An antibody Fv against a Brachyspira thermonuclease family protein

An aspartate in an acidic loop marks this site on a thermonuclease family protein from Brachyspira, meeting the starting antibody with both its backbone and its charged side chain. All structures and binding effects here are computed, not measured.

Target sequence: MDGDTISYNNNLYRFIGIDAPELEQVYGKEARDYVSNLIKNSDKVSMLVSSYDIFDRILCHVLIDDVPLAYYMIEEKLAKETVLKYGDNGFSEIASNIVYLSKFQGRRKFTDPARYRRENR

Starting Fv: VH: QVQLVQSGAEVRKPGASTKVSCKASGYNYLFVYMHWVRQAPGQGLEWMGIIDMLDGSTTYAQKLQGRVTMTRDTSTSTVYMELSSLRSEDTAVYYCARSNVQVGSDDWRMYYWGQGTLVTVSS VL: QSVLTQPSSVSGTPGQRVTISCSGSSSNIGSSGVNWYQQLPGTAPKLLIYGNNDRRSGVPDRFSGSKSGTSASLAISGLQSEDEADYYCAARDSSRNIAVFGGGTKLTVL

Folding the sequences together gives this model.
């Protein structure tokens, strides 16, 4: 799976509100390694579960020391936001912050991470 | 890992201003709060204020209102604390500290601290 | 003075259990998680306990925190000489505009 999916205790989890590159993409390993490093260096990892998708993955927000993982991923440009297309999945505060972080990046003339990753294949 | 690195020690005269910097190294993550906390010699910790690194909004301790200004430079992940109209009782070690924007009850737990900057106010 | 009240000092001998109290009000401890910081001589404070009773990674389990109403407590069991330090409690005010610290407690290991 890519940087927006993890396996834990025999369950597959899909991170909501974001879309990360596939493992074979240039930044796919970077996204996975960044998630792994956040977990390794945390005091506490917890989850806010929304539902299951059609692949029986658990749709959730992962919290790193009470901070949604999605915030880190959007800020680091290792995922793009999907809230505007798919909604808030029942977590309006987190969704609003994901959208806010995404818009903030555009106004600062940051290189589009997906385009950058595609161009540096 | 995240490290907060502060500018060097300063000596100032009464009535002057000081501006201390605090640069985050490691991750360029801006959705955080930066705090300033000072400690006079032999005394306890005194919270001075907070700045949101992303939008720049600030709240200051009432005692320091009108004398303290906090700003940030998002391109360098740096926060600044400026204290004006200095007095001898402003002699202290000034710390920056970081807390994260968290879900639920946000207690402003300060995970990371700078090494401190001694500001001495003497004539 | 400090908004949160701590004893100025406490002492114990190696192996003993000591507690450090922190007294506040409904607007701070009563409505916020309580954080505890350890400050070794000549160093910056470091987060030890957060959210009343959660330990920072790398903090021994002989350190524990608790809260009841508007009071909080830090307990150190199996006291060791390296525990000698200043300890501060902290909380956010219910206005969510400020943080408040206790006056600090000097722990001496005899």
């Amino acid at each position: 799976m890519d940087g927006d999916t993890i396996s834990y205790n025999n369950n597959l989890y899909r991170f909501i509100g974001i879309d990360a590159p596939e493992l074979e993409q240039v930044y796919g390993k970077e996204a996975r390694d960044y998630v792994s490093n956040l977990i390794k260096n945390s005091d506490k990892v917890s989850m806010l579960v929304s539902s299951y998708d059609i692949f029986d993955r658990i749709l959730c927000h992962v919290l790193i020391d009470d901070v949604p993982l999605a915030y880190y991923m959007i800020e680091e440009k290792l995922a793009k936001e999907t809230v505007l297309k798919y909604g808030d999945n029942g977590f309006s505060e987190i969704a609003s912050n994901i959208v806010y972080l995404s818009k903030f990046q555009g106004r600062r003339k940051f290189t589009d991470p997906a385009r950058y990753r595609r161009e540096n294949r | 890992q995240v490290q907060l690195v502060q500018s060097g020690a300063e000596v100032r005269k009464p009535g002057a201003s000081t501006k201390v910097s605090c640069k985050a190294s490691g991750y360029n993550y801006l959705f955080v709060y930066m705090h300033w906390v000072r400690q006079a010699p032999g005394q306890g910790l005194e919270w001075m204020g907070i700045i949101d690194m992303l939008d720049g909004s600030t709240t200051y301790a009432q005692k320091l209102q009108g004398r303290v200004t906090m700003t940030r430079d998002t391109s360098t992940s740096t926060v600044y604390m400026e204290l004006s109209s200095l007095r001898s009782e402003d002699t202290a070690v000034y710390y920056c500290a970081r807390s994260n924007v968290q879900v639920g009850s946000d207690d402003w737990r300060m995970y990371y601290w700078g090494q401190g900057t001694l500001v001495t106010v003497s004539s | 003075q400090s908004v949160l009240t701590q004893p100025s000092s406490v002492s114990g001998t190696p192996g003993q259990r000591v507690t450090i109290s922190c007294s506040g009000s409904s607007s701070n401890i009563g409505s916020s998680g309580v954080n505890w910081y350890q400050q070794l001589p000549g160093t910056a404070p470091k987060l030890l306990i957060y959210g009343n009773n959660d330990r920072r990674s790398g903090v021994p389990d002989r350190f524990s925190g608790s809260k009841s109403g508007t009071s909080a407590s830090l307990a150190i069991s199996g006291l060791q000489s390296e525990d000698e330090a200043d300890y501060y409690c902290a909380a956010r005010d219910s206005s969510r505009n400020i943080a408040v610290f206790g006056g600090g407690t000097k722990l001496t290991v005899l």

The prefixes H: and L: mark the antibody's heavy and light chains, each numbered sequentially. Target residues, such as that aspartate, Asp66, have no prefix. Each variant is compared with its parent, the best design so far.

Q: H:Ser105, in CDR-H3, has no steady contact with the target. What does H:Ser105 to Thr do?

A: The predicted effect is neutral, and the parent stays. Threonine finds no lasting partner either, although the neighboring H:Gly104 gains a backbone hydrogen bond to Glu93.

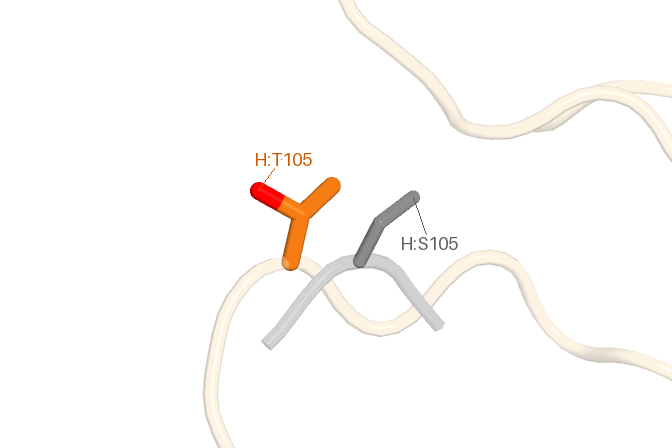
H:Ser105 to Thr, with the old side chain gray and the new one orange; target residues, blue in close-ups, are too distant to appear. Each close-up shows one of several predicted models, with close polar atoms joined by dashes; the text goes by what most predictions agree on, which may be fewer bonds.

Q: H:Phe31 in CDR-H1 lies against Tyr71, Asn97 and Leu101, and H:Leu54 in CDR-H2 against Tyr100 and Phe104. What about H:Phe31 to Tyr with H:Leu54 to Ser?

A: The pair is computed to be strongly unfavorable, and no reliable pose emerges. Both substitutions add polarity against a largely hydrophobic helical surface, so either could be responsible.

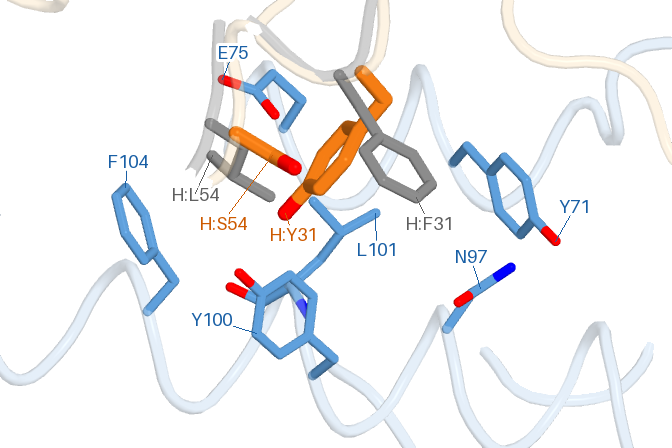
H:Phe31 to Tyr and H:Leu54 to Ser, overlaid on the parent's pose near Tyr71, Tyr100, Leu101 and Phe104.

Q: H:Arg109 in CDR-H3 forms a salt bridge with Asp66, as L:Arg56 in CDR-L2 does with Asp43. What follows from H:Arg109 to Ile and L:Arg56 to Glu?

A: The predicted effect is strongly negative, with the antibody's placement uncertain. Isoleucine cannot pair with a carboxylate and glutamate would repel one, so the charge match probably suffers.

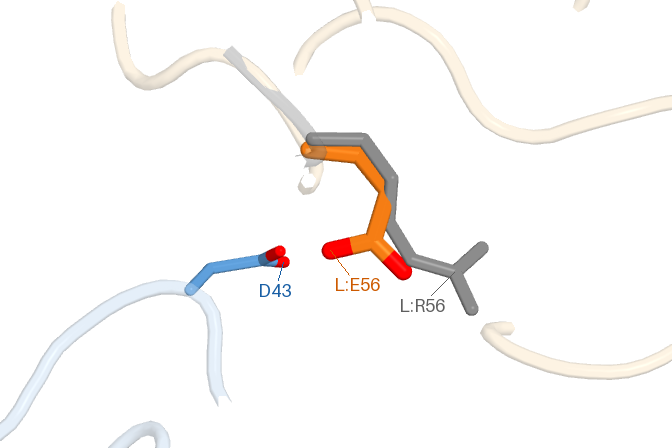
L:Arg56 to Glu, overlaid on the parent's pose beside Asp43.

Q: H:Val103 in CDR-H3 touches Pro68 and Ile94, and its backbone hydrogen-bonds to that of Asp66. How does H:Val103 to Phe fare?

A: It is computed to be favorable and becomes the parent. The existing contacts at this position remain, and the ring also reaches Leu48, Leu63 and Glu93, apparently filling a mostly hydrophobic pocket better than valine. Elsewhere, H:Tyr27 gains hydrogen bonds to Tyr34 and Glu76, while H:Tyr111 loosens from Asp65 and L:Arg56 loses its salt bridge.

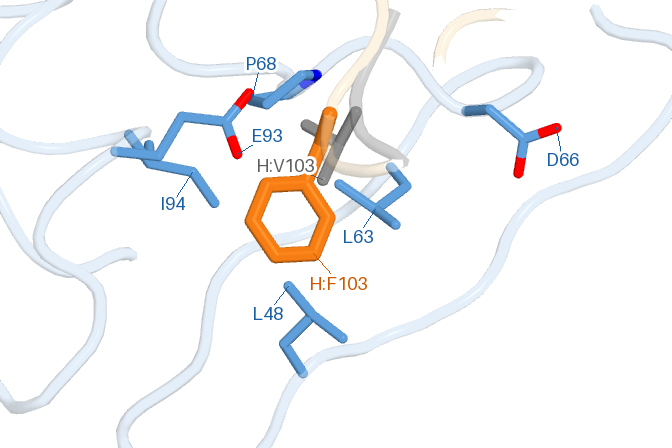
H:Val103 to Phe among Leu48, Leu63, Asp66, Pro68, Glu93 and Ile94.

Q: H:Tyr29 in CDR-H1 rests on Tyr71, Tyr72 and Glu75, H:Leu54 meets Tyr100 and Phe104, and H:Tyr111 in CDR-H3 grazes Asp43 and Asp65. What happens with H:Tyr29 to Val, H:Leu54 to Met and H:Tyr111 to Asp?

A: Together they have a large negative predicted effect and yield no dependable pose. Placing an aspartate beside target carboxylates is a plausible cause, though the other substitutions may contribute.

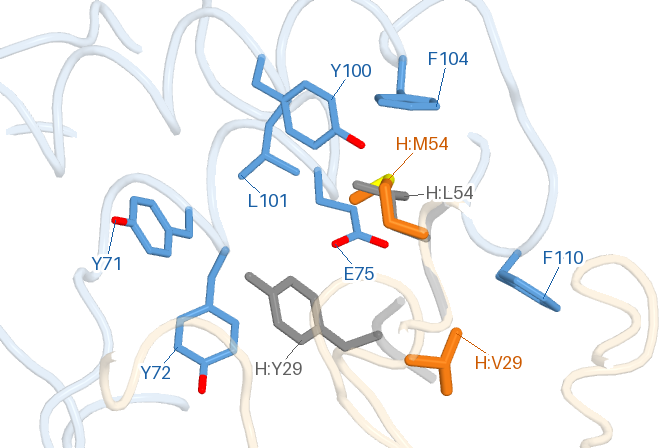
H:Tyr29 to Val and H:Leu54 to Met, overlaid on the parent's pose near Tyr71, Tyr72, Tyr100 and Phe104.

Q: H:Asn28 in CDR-H1 only brushes Glu76, while H:Phe103 occupies the pocket. What of H:Asn28 to Ala with H:Phe103 to Tyr?

A: The predicted effect is positive, and both are carried forward. Alanine lightly touches Glu75, and tyrosine keeps the contacts of phenylalanine. These contacts explain neither the gain nor which substitution supplies it.

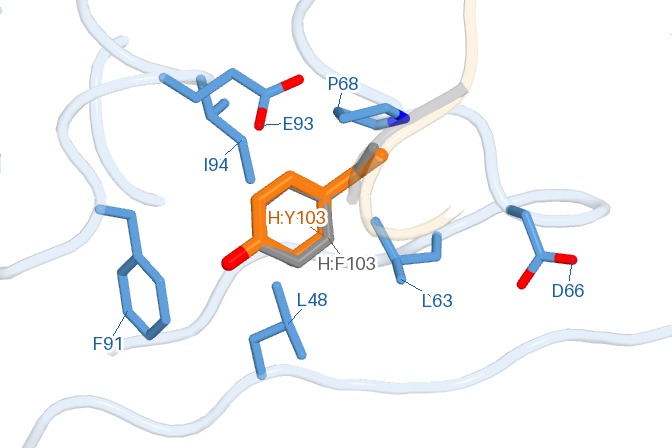
H:Phe103 to Tyr among Leu48, Leu63, Pro68, Phe91, Glu93 and Ile94.

Q: H:Tyr29 still rests on Tyr71, Tyr72 and Glu75, H:Gln102 in CDR-H3 contacts Asp66, and H:Tyr111 skims Asp43 and Asp65. How do H:Tyr29 to Asn, H:Gln102 to Thr and H:Tyr111 to Trp compare?

A: This combination is computed to be favorable and becomes the parent. H:Asn29 gives up the ring's packing, but its backbone and that of H:Phe31 now hydrogen-bond to Glu75. H:Ala28 settles against Tyr72 and H:Leu30 against Glu75. H:Thr102 stays on Asp66, and the broader H:Trp111 packs against Asp43 and Asp65. Closer seating of CDR-H1, the tryptophan's reach, or both may outweigh the losses, which include the hydrogen bond from H:Tyr27 to Tyr34.

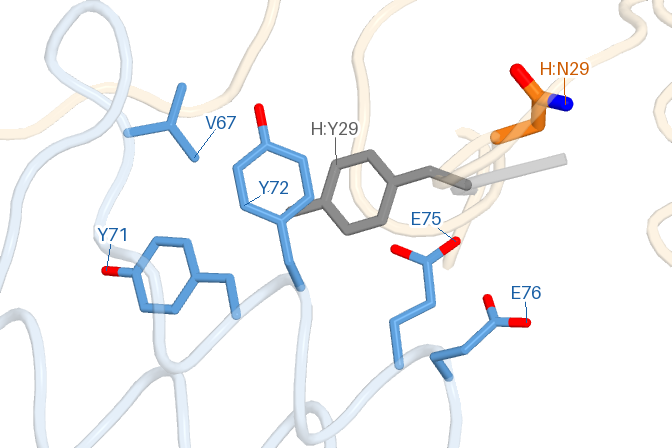
H:Tyr29 to Asn beside Tyr71, Tyr72, Glu75 and Glu76.

Q: In CDR-H3, H:Val101 leans on Tyr71 and H:Tyr103 fills the pocket. What comes of H:Val101 to Pro with H:Tyr103 to Arg?

A: The predicted effect is strongly negative, and the complex cannot be modelled confidently. Proline may distort the loop, and burying arginine's charge among leucines would probably be costly.

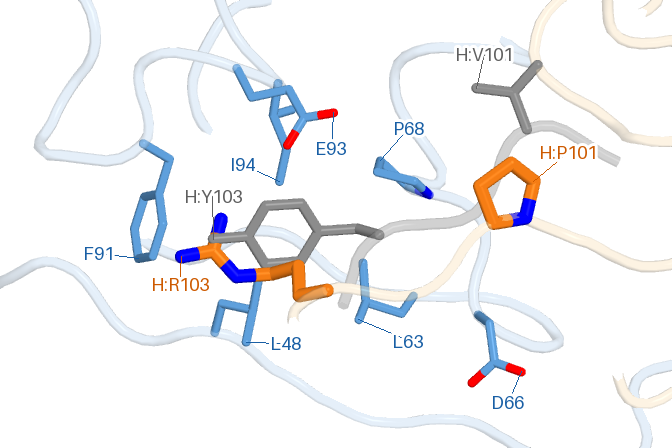
H:Val101 to Pro and H:Tyr103 to Arg, with Leu48, Leu63, Asp66, Pro68 and Ile94.

Q: H:Asn29 bonds to Glu75 through its backbone, H:Leu54 covers Tyr100, Leu101 and Phe104, and H:Tyr103 sits in the pocket. What if we make H:Asn29 to Val, H:Leu54 to Gly and H:Tyr103 to Thr?

A: The variant is computed to be highly unfavorable, and its pose shifts. Valine keeps the backbone bond and touches Tyr71 and Tyr72, but glycine has no steady contact, threonine reaches only Glu93, and H:Leu30 lets go of Glu75. Lost hydrophobic packing at H:54 and H:103 is the likeliest explanation.

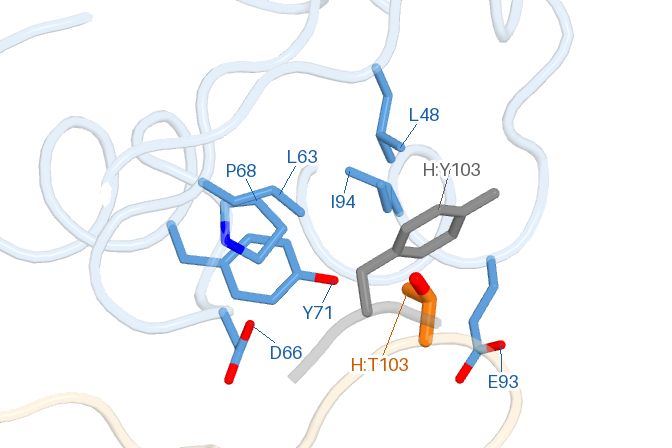
H:Tyr103 to Thr, with Leu48, Leu63, Pro68, Glu93 and Ile94.

Q: H:Phe31 packs against Tyr71, Asn97 and Leu101, with its backbone bonded to Glu75. What does H:Phe31 to Arg do alone?

A: Its predicted effect is large and negative. Arginine still touches Tyr71 and Leu101 but loses Asn97 and the Glu75 bond. H:Val101 also leaves Tyr71, and H:Asp55 loses its hydrogen bond to Tyr100. A flexible, charged chain seems a poor replacement for a flat, nonpolar ring between these helices.

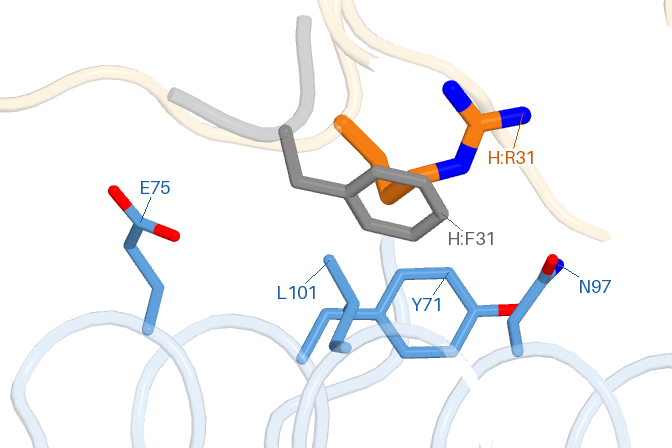
H:Phe31 to Arg beside Tyr71, Glu75, Asn97 and Leu101.

Q: H:Thr102 contacts Asp66, and the framework residue L:Tyr50 just reaches Asp43, Lys44 and Asp66. What about H:Thr102 to Asp with L:Tyr50 to Arg?

A: The pair is computed to be strongly unfavorable. L:Arg50 forms a salt bridge with Asp66 but sits close to Lys44, while H:Asp102 presses its negative charge against Asp66. Repulsion between like charges probably outweighs the new bridge.

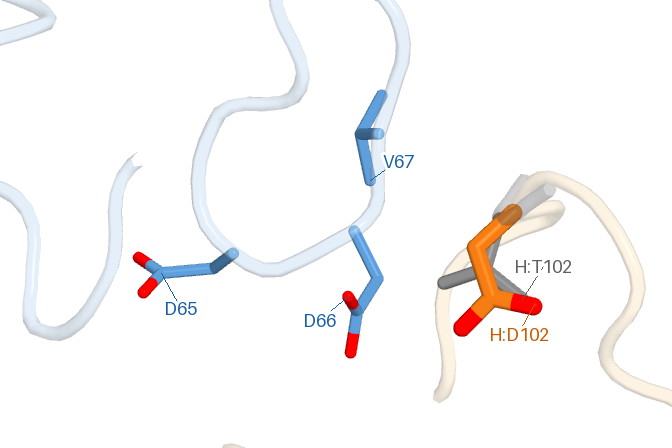
H:Thr102 to Asp beside Asp65, Asp66 and Val67.

Q: H:Leu30 in CDR-H1 meets Glu75 through packing and a backbone hydrogen bond. How does H:Leu30 to Trp fare?

A: The predicted effect is negative. Tryptophan keeps those interactions and adds a hydrogen bond to Glu75, so the local contacts do not explain the result. Farther away, L:Asp54 comes close to Asp66, a possible source of repulsion.

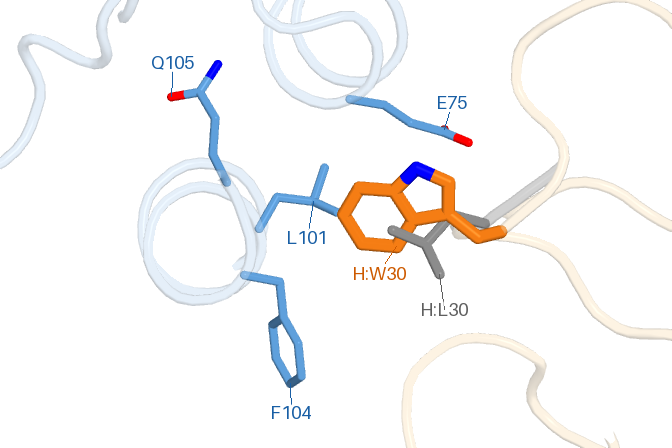
H:Leu30 to Trp, with Glu75, Leu101, Phe104 and Gln105.

Q: H:Tyr27 lies on Tyr34, H:Ala28 on Tyr72, and H:Trp111 on Asp43 and Asp65. What follows from H:Tyr27 to Arg, H:Ala28 to Val and H:Trp111 to Arg?

A: The set is computed to be unfavorable. H:Arg111 gains a salt bridge with Asp43, but H:Arg27 only grazes Tyr34, H:Val28 only brushes Glu76, and H:Asn29 loses its bond to Glu75. A looser CDR-H1 may cost more than the bridge returns.

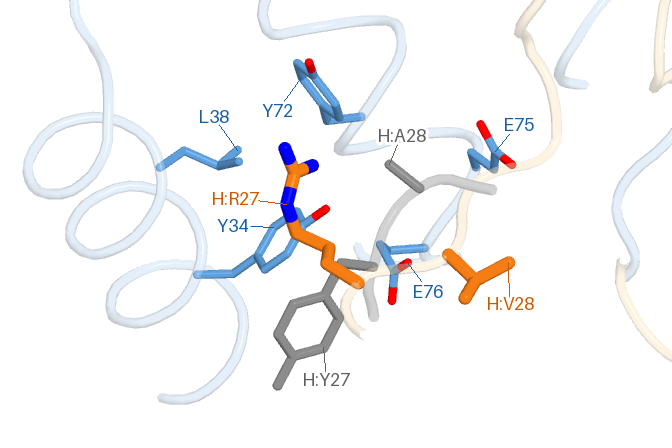
H:Tyr27 to Arg and H:Ala28 to Val near Tyr34, Tyr72, Glu75 and Glu76.

Q: H:Val101 touches Tyr71, H:Arg109 pairs with Asp66, and L:Ser57 in CDR-L2 meets Asp43 through packing and a backbone bond. What happens with H:Val101 to Thr, H:Arg109 to Ile and L:Ser57 to Tyr?

A: The predicted effect is strongly negative, with no trustworthy pose. Both variants carrying H:Ile109 end this way, suggesting that the Asp66 salt bridge matters, though neither isolates it.

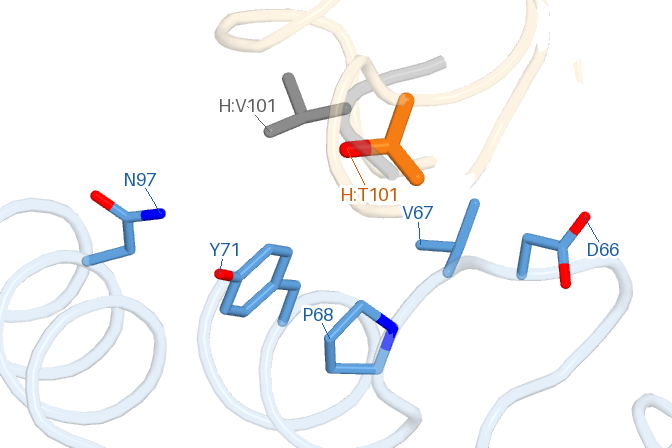
H:Val101 to Thr, with Asp66, Val67, Pro68, Tyr71 and Asn97.

Q: In this parent, L:Arg56 forms a salt bridge with Asp43, which L:Ser57 also contacts. What do L:Arg56 to Lys and L:Ser57 to Lys do?

A: They are computed to be about neutral, so the parent stays. L:Lys56 hardly reaches Asp43, while L:Lys57 preserves the packing and backbone bond. That salt bridge may be dispensable, or the added positive charge may compensate.

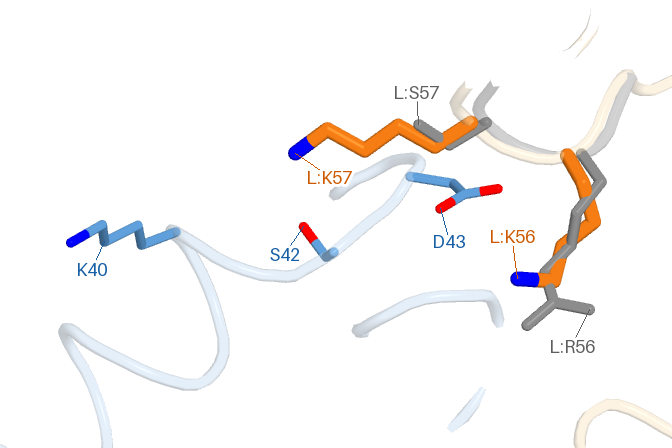
L:Arg56 to Lys and L:Ser57 to Lys near Lys40, Ser42 and Asp43.

Q: H:Tyr103 fills the pocket and bonds to the Asp66 backbone, and L:Ser57 sits on Asp43. What of H:Tyr103 to Pro with L:Ser57 to Thr?

A: The variant is computed to be highly unfavorable and has no reliable pose. Proline lacks both an aromatic ring and a backbone amide hydrogen, making it a likelier cause than the conservative threonine.

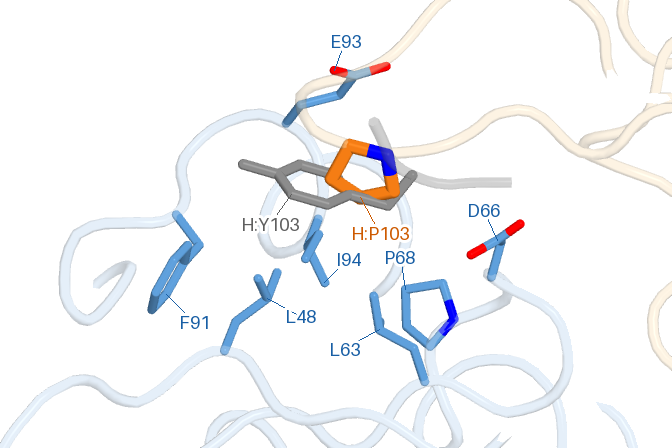
H:Tyr103 to Pro, with Leu48, Leu63, Asp66, Pro68 and Ile94.

The best design combines H:Asn28 to Ala, H:Tyr29 to Asn, H:Gln102 to Thr, H:Val103 to Tyr (by way of Phe) and H:Tyr111 to Trp. Relative to the start, the predicted effect is strongly positive, and the interface is modelled with confidence.

Final Fv: VH: QVQLVQSGAEVRKPGASTKVSCKASGYANLFVYMHWVRQAPGQGLEWMGIIDMLDGSTTYAQKLQGRVTMTRDTSTSTVYMELSSLRSEDTAVYYCARSNVTYGSDDWRMWYWGQGTLVTVSS VL: QSVLTQPSSVSGTPGQRVTISCSGSSSNIGSSGVNWYQQLPGTAPKLLIYGNNDRRSGVPDRFSGSKSGTSASLAISGLQSEDEADYYCAARDSSRNIAVFGGGTKLTVL

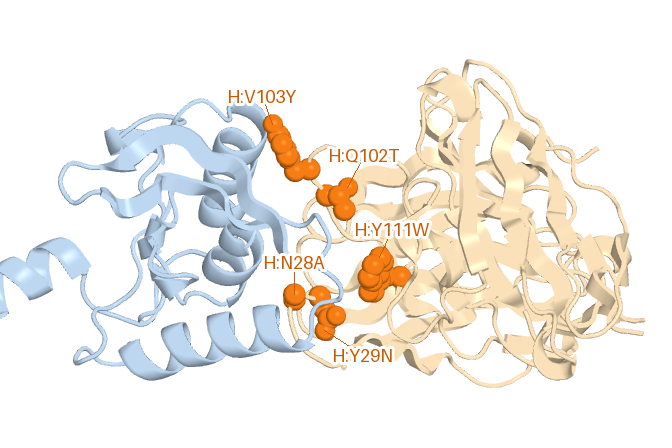
The final complex, with the target pale blue, the antibody pale orange and side chains that differ from the start as orange spheres.

What does this target want? The predictions favor an aromatic ring at H:103, in the pocket lined by Leu48, Leu63, Pro68 and Ile94, with its backbone bonded to Asp66. They also favor phenylalanine over arginine at H:31, against Tyr71, Asn97 and Leu101, and leucine over tryptophan at H:30. Single substitutions support each of these preferences.

With less certainty, because the substitutions come in groups, the predictions favor a CDR-H1 whose backbone can reach Glu75, as with H:Tyr27, H:Ala28 and H:Asn29, and a leucine at H:54 against Tyr100, Leu101 and Phe104. At the acidic loops they favor H:Arg109 paired with Asp66, an uncharged residue at H:102 and tryptophan at H:111, while L:56 and L:57 together tolerate lysine.

The variants predicted to fare poorly put small, charged or proline residues in the pocket, polar residues on the hydrophobic helical surface, or acids beside Asp43, Asp65 and Asp66. A new salt bridge or hydrogen bond does not by itself ensure a predicted gain.